# Reading the interface between a minibinder and a FeoA domain

The starting design is an 89-residue minibinder that lays its first strand alongside a strand of its target, a bacterial FeoA domain protein. All structures here are computed, and each effect comes from comparing predicted interfaces rather than from measurement.

Target sequence: MKLTDSTADMQGRILSVGGDDHFMNRITSIGITEGTAFQTVRNDRKMPVLIYLRETLISLNRADAERIEVEAV

Starting binder: SVDLATLPPEMRRLVRKYGREAARDMQEVLESGSYPRLRELGRFEVYVLSPEGASLIFLVESEDLGDSVRLTRVDVIQAKEAEEAAAEQ

Predicted structure:
């Protein structure tokens, strides 16, 4: 599923990140990498997706979040 | 922290916009009770990857008032250049 398909308070794991090298560099530099556990804090339509990952809060615009594959755990 | 006066005007606007958003989100998150470690620390970083291509990091400080939380500081500590935005139609 895409990160944009997640729901508030969902516990998940990063499966993969799609996109070009620049996007991959931005995303991996903040710790969004394969196998990383996260929780979706908020996912409301028309708003950035807010996740909690590696003890850090991360706000992702929806286009970026759409490129991130996740699974519920 | 980053001095806003040194930033290009567009970047200053993004910092103000996403700083306000981050403050609102942190108030909600800290008061939710779901993230007690963040609330106990009282100081943490919030990363924002904006749709305009900016990478912003805000330092947030807070005071736990028991049934509520007060944000005592929300400062930008990193603001990387926004990528050249595609021209709008």
């Amino acid at each position: 599923m895409k990160l944009t398909d997640s729901t508030a308070d969902m516990q998940g794991r990063i499966l993969s990140v799609g996109g070009d090298d620049h996007f991959m560099n931005r995303i991996t530099s903040i710790g969004i990498t394969e196998g990383t556990a996260f929780q979706t804090v908020r996912n409301d339509r028309k708003m950035p997706v807010l996740i909690y990952l590696r003890e850090t809060l991360i706000s992702l615009n929806r286009a970026d979040a759409e490129r991130i594959e996740v699974e519920a755990v | 922290s980053v001095d806003l006066a040194t930033l290009p005007p567009e970047m200053r606007r993004l910092v103000r916009k996403y700083g306000r958003e981050a403050a609102r989100d942190m108030q909600e998150v800290l008061e939710s009770g779901s993230y007690p470690r963040l609330r106990e620390l009282g100081r943490f970083e919030v990363y924002v990857l904006s749709p305009e291509g900016a990478s912003l990091i805000f330092l947030v400080e807070s005071e736990d008032l028991g049934d509520s939380v007060r944000l005592t500081r929300v400062d930008v500590i990193q603001a990387k250049e926004a990528e050249e935005a595609a021209a709008e139609q």

The binder's Tyr47 and Leu49 form backbone hydrogen bonds with the target's Leu57 and Ser59. Beside this pairing, two binder helices and their connecting loop cover a patch that includes the target's Arg42, Tyr52 and Glu55. Each variant is built on the running best, initially this design.

## The paired strand and its flanks

R37L replaces the binder's Arg37, a second-helix residue that forms a salt bridge with target Glu55. Would this variant lose grip on the target? Yes, its predicted grip loosens sharply. No reliable pose emerges, plausibly because leucine cannot pair with the acidic side chain.

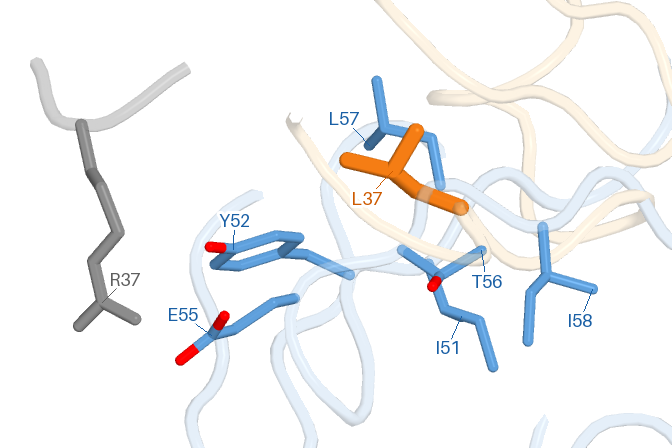
R37L overlaid on the earlier pose near target Glu55, with the old side chain gray, the new one orange and target residues blue. In every panel, a dashed line is a polar contact in that particular model; only those that persist from model to model count as bonds in the text.

Should we expect V48A, which trims a binder strand residue resting on target Ser59, to leave binding intact? No, predicted binding changes much for the worse. The binder finds no convincing placement, suggesting that valine's bulk or its preference for strands supports the pairing.

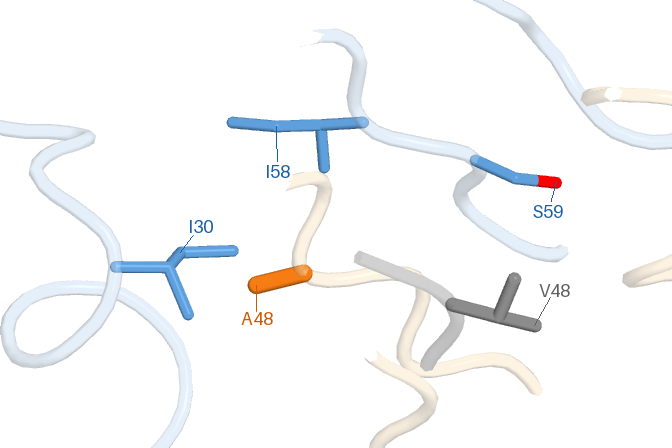
V48A overlaid on the earlier pose beside target Ile58 and Ser59.

Just past the strand, the binder's Pro51 lies against target Asn61. Could P51Q give a tighter hold? No, the modelled hold is far looser. The docking becomes uncertain, perhaps because the loop needs proline's rigid ring.

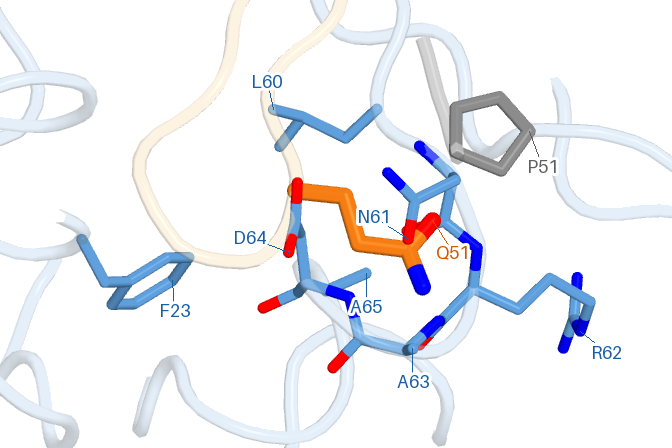
P51Q overlaid on the earlier pose near target Asn61 and Asp64.

The binder's Asp25 and Arg37 form salt bridges with target Arg42 and Glu55, while its Glu83 hydrogen-bonds to target His22. What is the net effect of D25N, R37K and E83A? A net loss in predicted binding. Asn25 hydrogen-bonds to Arg42 and binder Glu21 picks up target Pro48, but Lys37 and Ala83 make no lasting contact. Losing both salt bridges is a likely cost.

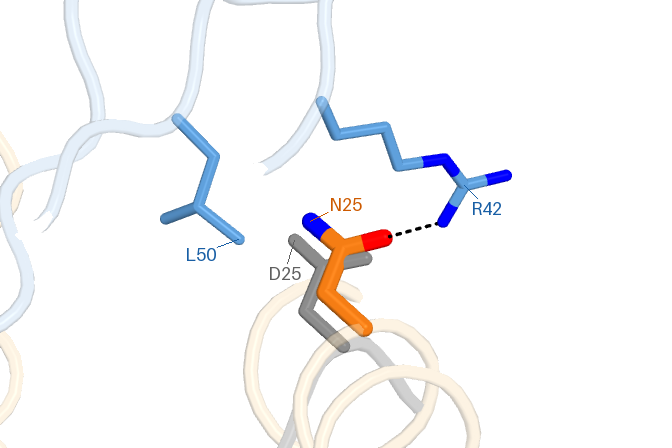
D25N beside target Arg42 and Leu50.

If P51R put arginine in place of the binder proline touching target Asn61, would the grip loosen? Yes, and greatly, in the prediction. As with glutamine, no dependable pose results, which again points to a need for a stiff loop.

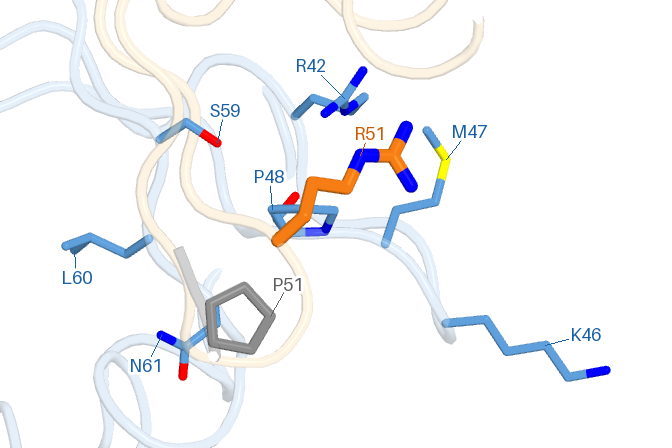
P51R overlaid on the earlier pose near target Met47, Pro48 and Asn61.

D25A removes the binder's charged partner for target Arg42, and L49K replaces a strand leucine nestled among target Arg26, Ile30 and Leu60. Should binding survive the pair intact? No, it is predicted to become much worse. The complex has no clear arrangement. Burying lysine near an arginine could be responsible, as could the missing salt bridge.

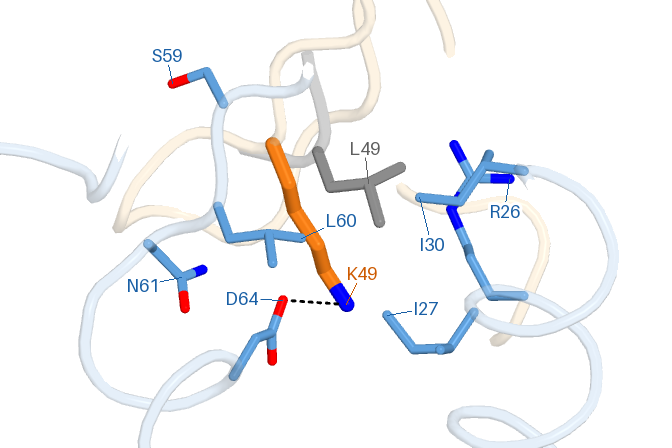
L49K among target Arg26, Ile30 and Leu60.

The binder's loop residue Tyr35 hydrogen-bonds to target Gln39 and covers Val41 and Tyr52. Its Pro51 meets target Asn61, and its Gly53 grazes target Arg26. Could Y35F, P51L and G53Q tighten the hold? No, the computed hold is much looser. No trustworthy pose remains, and earlier results suggest that losing proline could be enough.

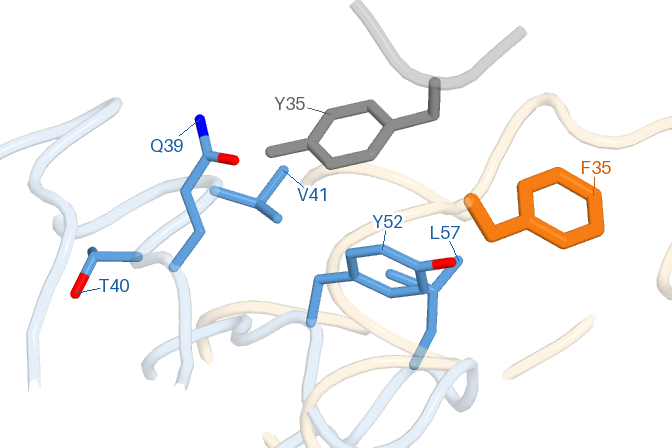
Y35F overlaid on the earlier pose near target Gln39, Val41 and Tyr52.

## Side chains along the binder's first strand

Y47K changes a binder side chain that lies across target Ile30 and Thr56. What is the net effect? A large gain in predicted binding, making this the running best. Lysine keeps the same partners and backbone bonds, so the contacts do not explain the gain. A slim, flexible chain may simply fit better than a ring.

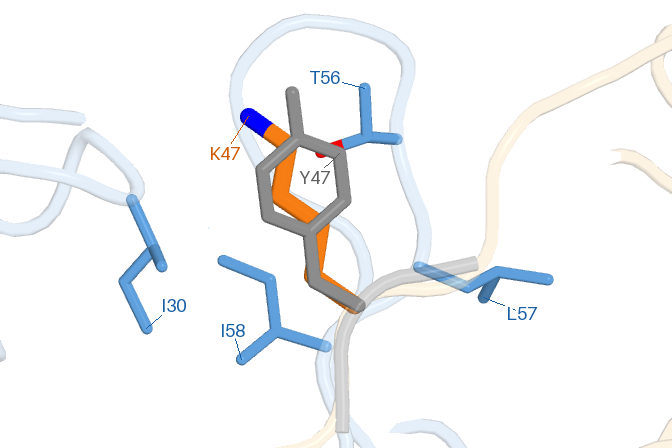
Y47K beside target Ile30 and Thr56.

The binder's Tyr35 now hydrogen-bonds to target Asp9 and touches Gln39 and Val41, while its Lys47 rests on target Ile30 and Thr56. Would Y35F with K47Y lose grip? Yes, the modelled grip loosens. Phe35 gains target Tyr52 but loses the hydrogen bond, and Tyr47 adds target Ile58. Undoing the favorable lysine probably contributes.

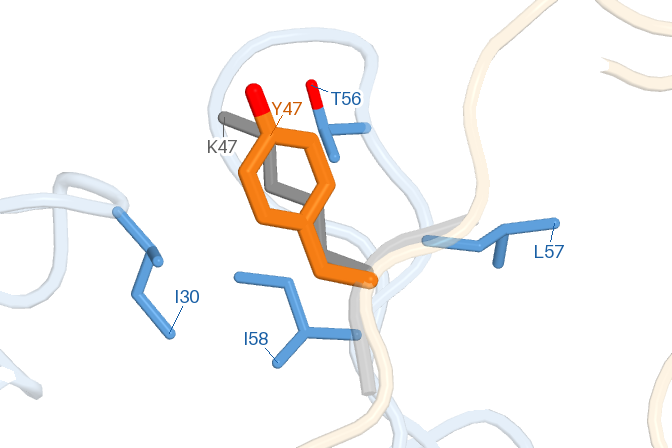
K47Y beside target Ile30, Thr56 and Ile58.

V46W, K47I and A54Q alter binder residues that respectively touch target Leu57, lie over Ile30 and Thr56, and skim Arg26. Should we expect binding to change? Yes, for the worse, according to the prediction. Trp46 adds target Leu50 and Ile47 adds target Ile58, but Gln54 has no stable partner and binder Pro51 leaves target Asn61. The new packing may shift the strand's end.

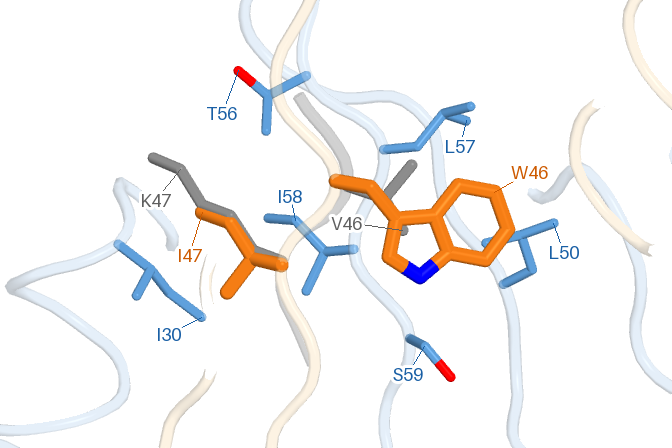
K47I and V46W near target Ile30, Leu50, Leu57 and Ile58.

The binder's Val46 sits on target Leu57, and its Val48 now only brushes target Ser59. Could V46I with V48A tighten the hold? No, a far looser hold is predicted. Both new side chains make only glancing contact. Since V48A was damaging alone, it is the likelier cause.

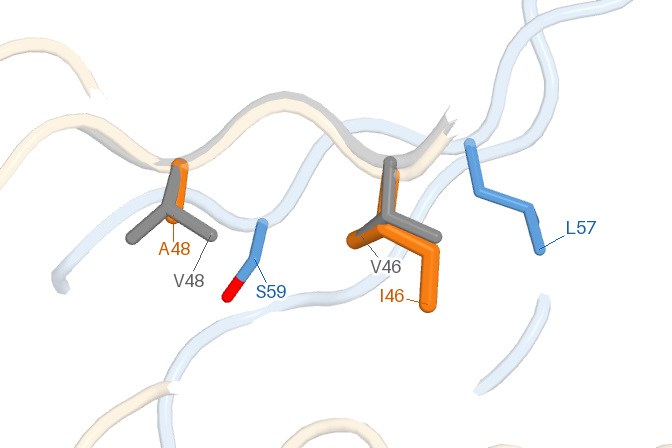
V46I and V48A opposite target Leu57 and Ser59.

At the strand's end, the binder's Ser50 lightly touches target Arg26 and Asn61. What does S50M do overall? It brings a net loss in computed binding. Methionine adds just a faint contact with target Asp64, and binder Leu49 loses its backbone hydrogen bond to Asn61. The longer side chain may disturb the local backbone.

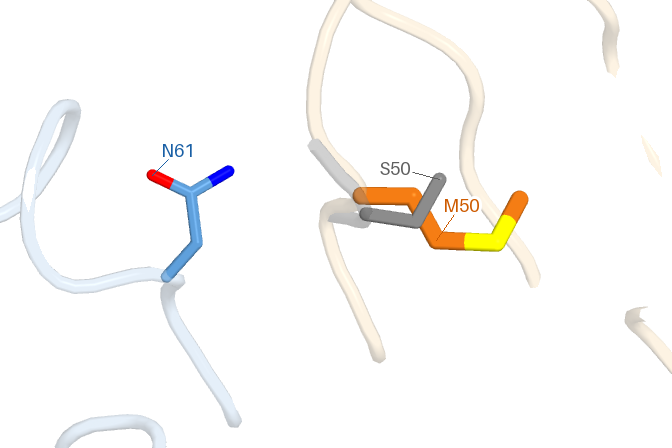
S50M beside target Asn61.

The binder's Ser34 grazes target Asp9, its Val46 rests on target Leu57, and its Ser50 skims target Arg26 and Asn61. Would S34K, V46M and S50T cost grip? No, the predicted grip tightens, and all three join the running best. Lys34 forms a salt bridge with Asp9, Met46 stays on Leu57, and Thr50 gains a backbone hydrogen bond to Asn61. Binder Leu41 also meets target Glu55. The added polar links probably help, though no substitution can take sole credit.

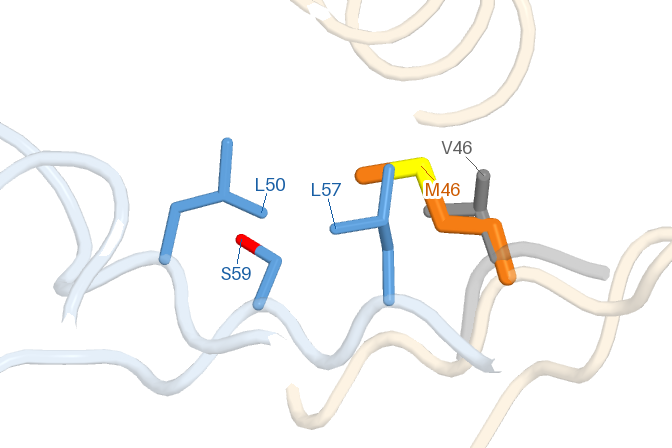
V46M near target Leu50, Leu57 and Ser59.

## Around the strand's ends

On the binder's second strand, Gly53 makes a backbone hydrogen bond to target Arg26, which Ala54 just reaches. Its terminal Gln89 has no regular partner. Should G53Q, A54E and Q89N leave binding intact? No, modelled binding worsens. Gln53 still bonds to Arg26, but Glu54 and Asn89 hold nothing steadily. Binder Leu41 leaves target Glu55 and binder Glu45 loses its backbone pairing with target Leu57, hinting at a wider shift.

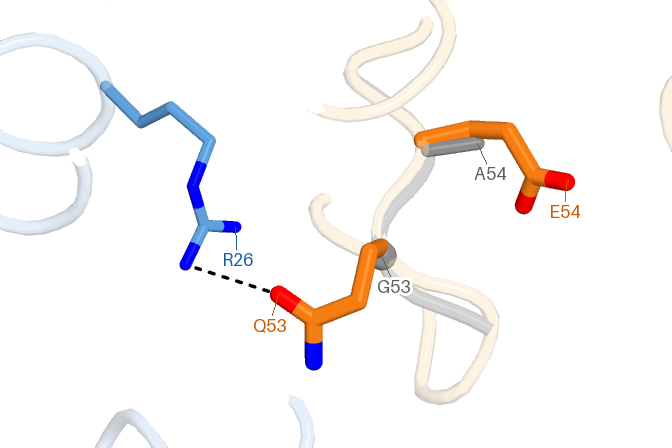
G53Q and A54E near target Arg26.

E45Y and T50Q change binder residues with backbone bonds to target Leu57 and Asn61, while Q89S changes the free tail. Could they give a tighter hold? No, the hold is expected to be far looser. Both bonds persist and the tail stays free, but binder Arg37 loses its salt bridge with target Glu55, which may explain part of the drop.

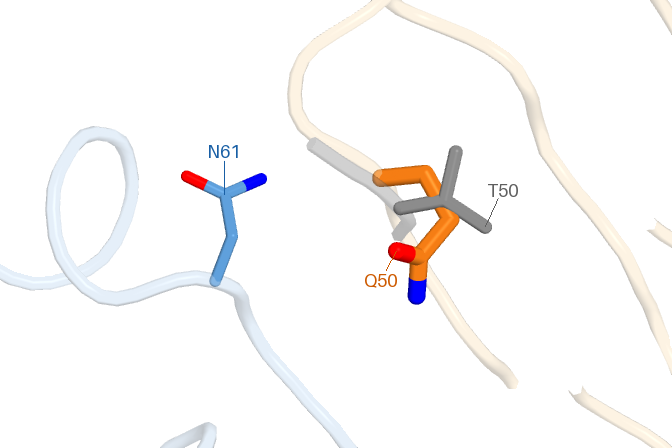
T50Q beside target Asn61.

## Where the helices meet the strand

The binder's first-helix Met26 leans on target Leu57, whereas its Glu88 makes no consistent contact. What is the net effect of M26S and E88N? A gain in predicted binding, and both are carried forward. Ser26 hardly reaches Leu57 and Asn88 stays free, yet binder Arg37, Phe44 and Met46 gain packing against target Glu55, Leu57 and Leu50, respectively. A smaller residue may let its neighbors settle closer.

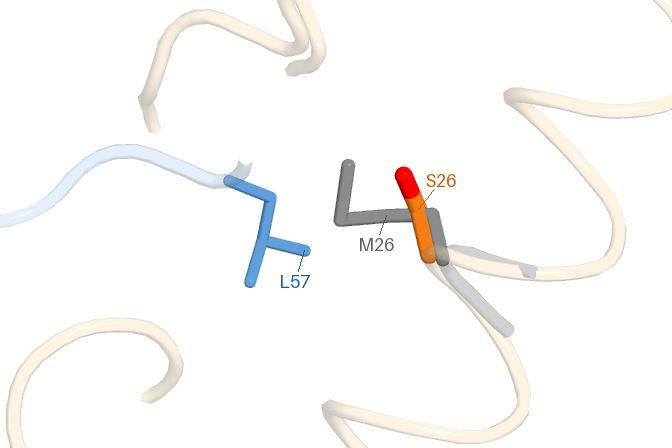
M26S beside target Leu57.

The binder's Ser26 brushes target Leu57, its Leu41 lies on target Glu55, and its Thr50 bonds to target Asn61. Would S26M, L41K and T50N loosen the grip? Yes, the computed grip weakens greatly. Met26 regains Leu57, Lys41 forms a salt bridge with Glu55, Asn50 keeps the backbone bond, and binder Leu49 reaches target Arg26. However, binder Tyr35 loses its hydrogen bond to target Gln39, and binder Leu38 and Phe44 leave Glu55 and Leu57. Renewed crowding is one possible cause.

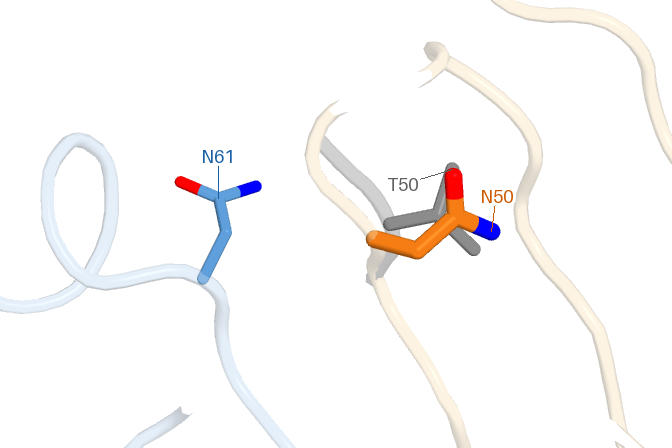
T50N beside target Asn61.

S26R, Y35F and L49M replace the binder's serine near target Leu57, its tyrosine bonded to target Gln39, and its leucine on target Ile30 and Leu60. Should we expect binding to change? Yes, the prediction is much worse. Arg26 only grazes Leu57, Phe35 packs without the hydrogen bond, and Met49 adds target Arg26. Binder Met46 and Lys47 lose target Leu50 and Thr56, respectively. The missing hydroxyl may matter, but its effect is not isolated.

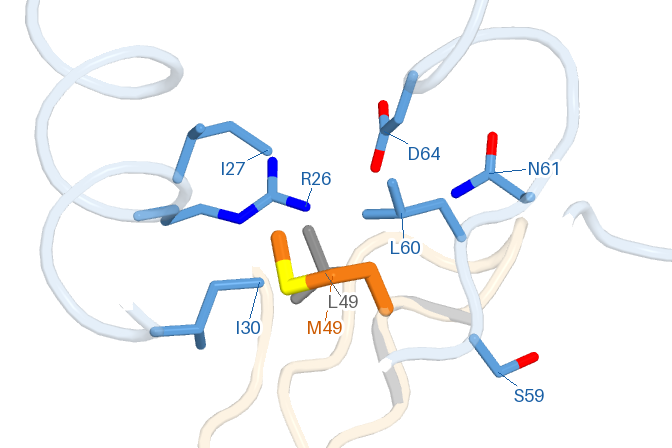
L49M among target Arg26, Ile30 and Leu60.

## What this target wants from a binder

The overall best design carries M26S, S34K, V46M, Y47K, S50T and E88N. Its interface is confidently modelled, and its predicted binding is far better than the starting design's.

Final binder: SVDLATLPPEMRRLVRKYGREAARDSQEVLESGKYPRLRELGRFEMKVLTPEGASLIFLVESEDLGDSVRLTRVDVIQAKEAEEAAANQ

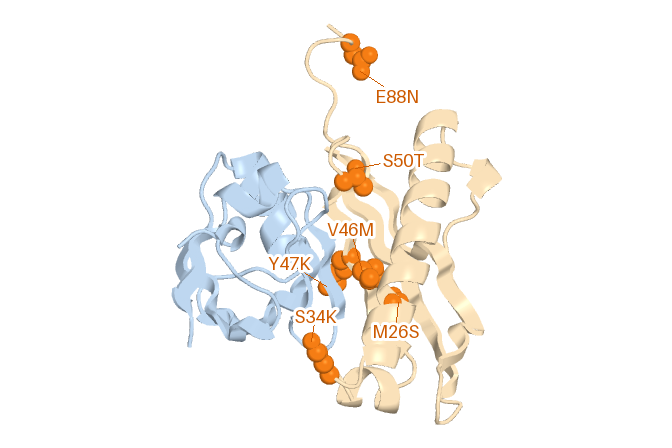
The final complex, with the target pale blue, the binder pale orange and side chains that differ from the start as orange spheres.

The predictions favor a binder strand, positions 45 to 50, hydrogen-bonded along the target's Leu57, Ser59 and Asn61. Single substitutions give the clearest preferences: lysine over tyrosine at binder position 47, valine at 48, proline at 51, and arginine at 37 facing target Glu55. In the final model, Lys47 also hydrogen-bonds to the backbone of target Ile30.

Combined substitutions give more tentative support to methionine at binder position 46 over target Leu50 and Leu57, leucine at 49 against target Ile30 and Leu60, and small polar residues at 26 and 50. Around this core, the favored design pairs its Asp25 with target Arg42, its Lys34 with target Asp9, and its Tyr35 with target Gln39.

The predictions argue against replacing the binder's Pro51, shrinking its Val48, putting a long side chain at position 50, or giving up the flanking salt bridges. They also discourage adding bulk just to reach another target residue, since several variants gain one contact while losing others and fare worse overall.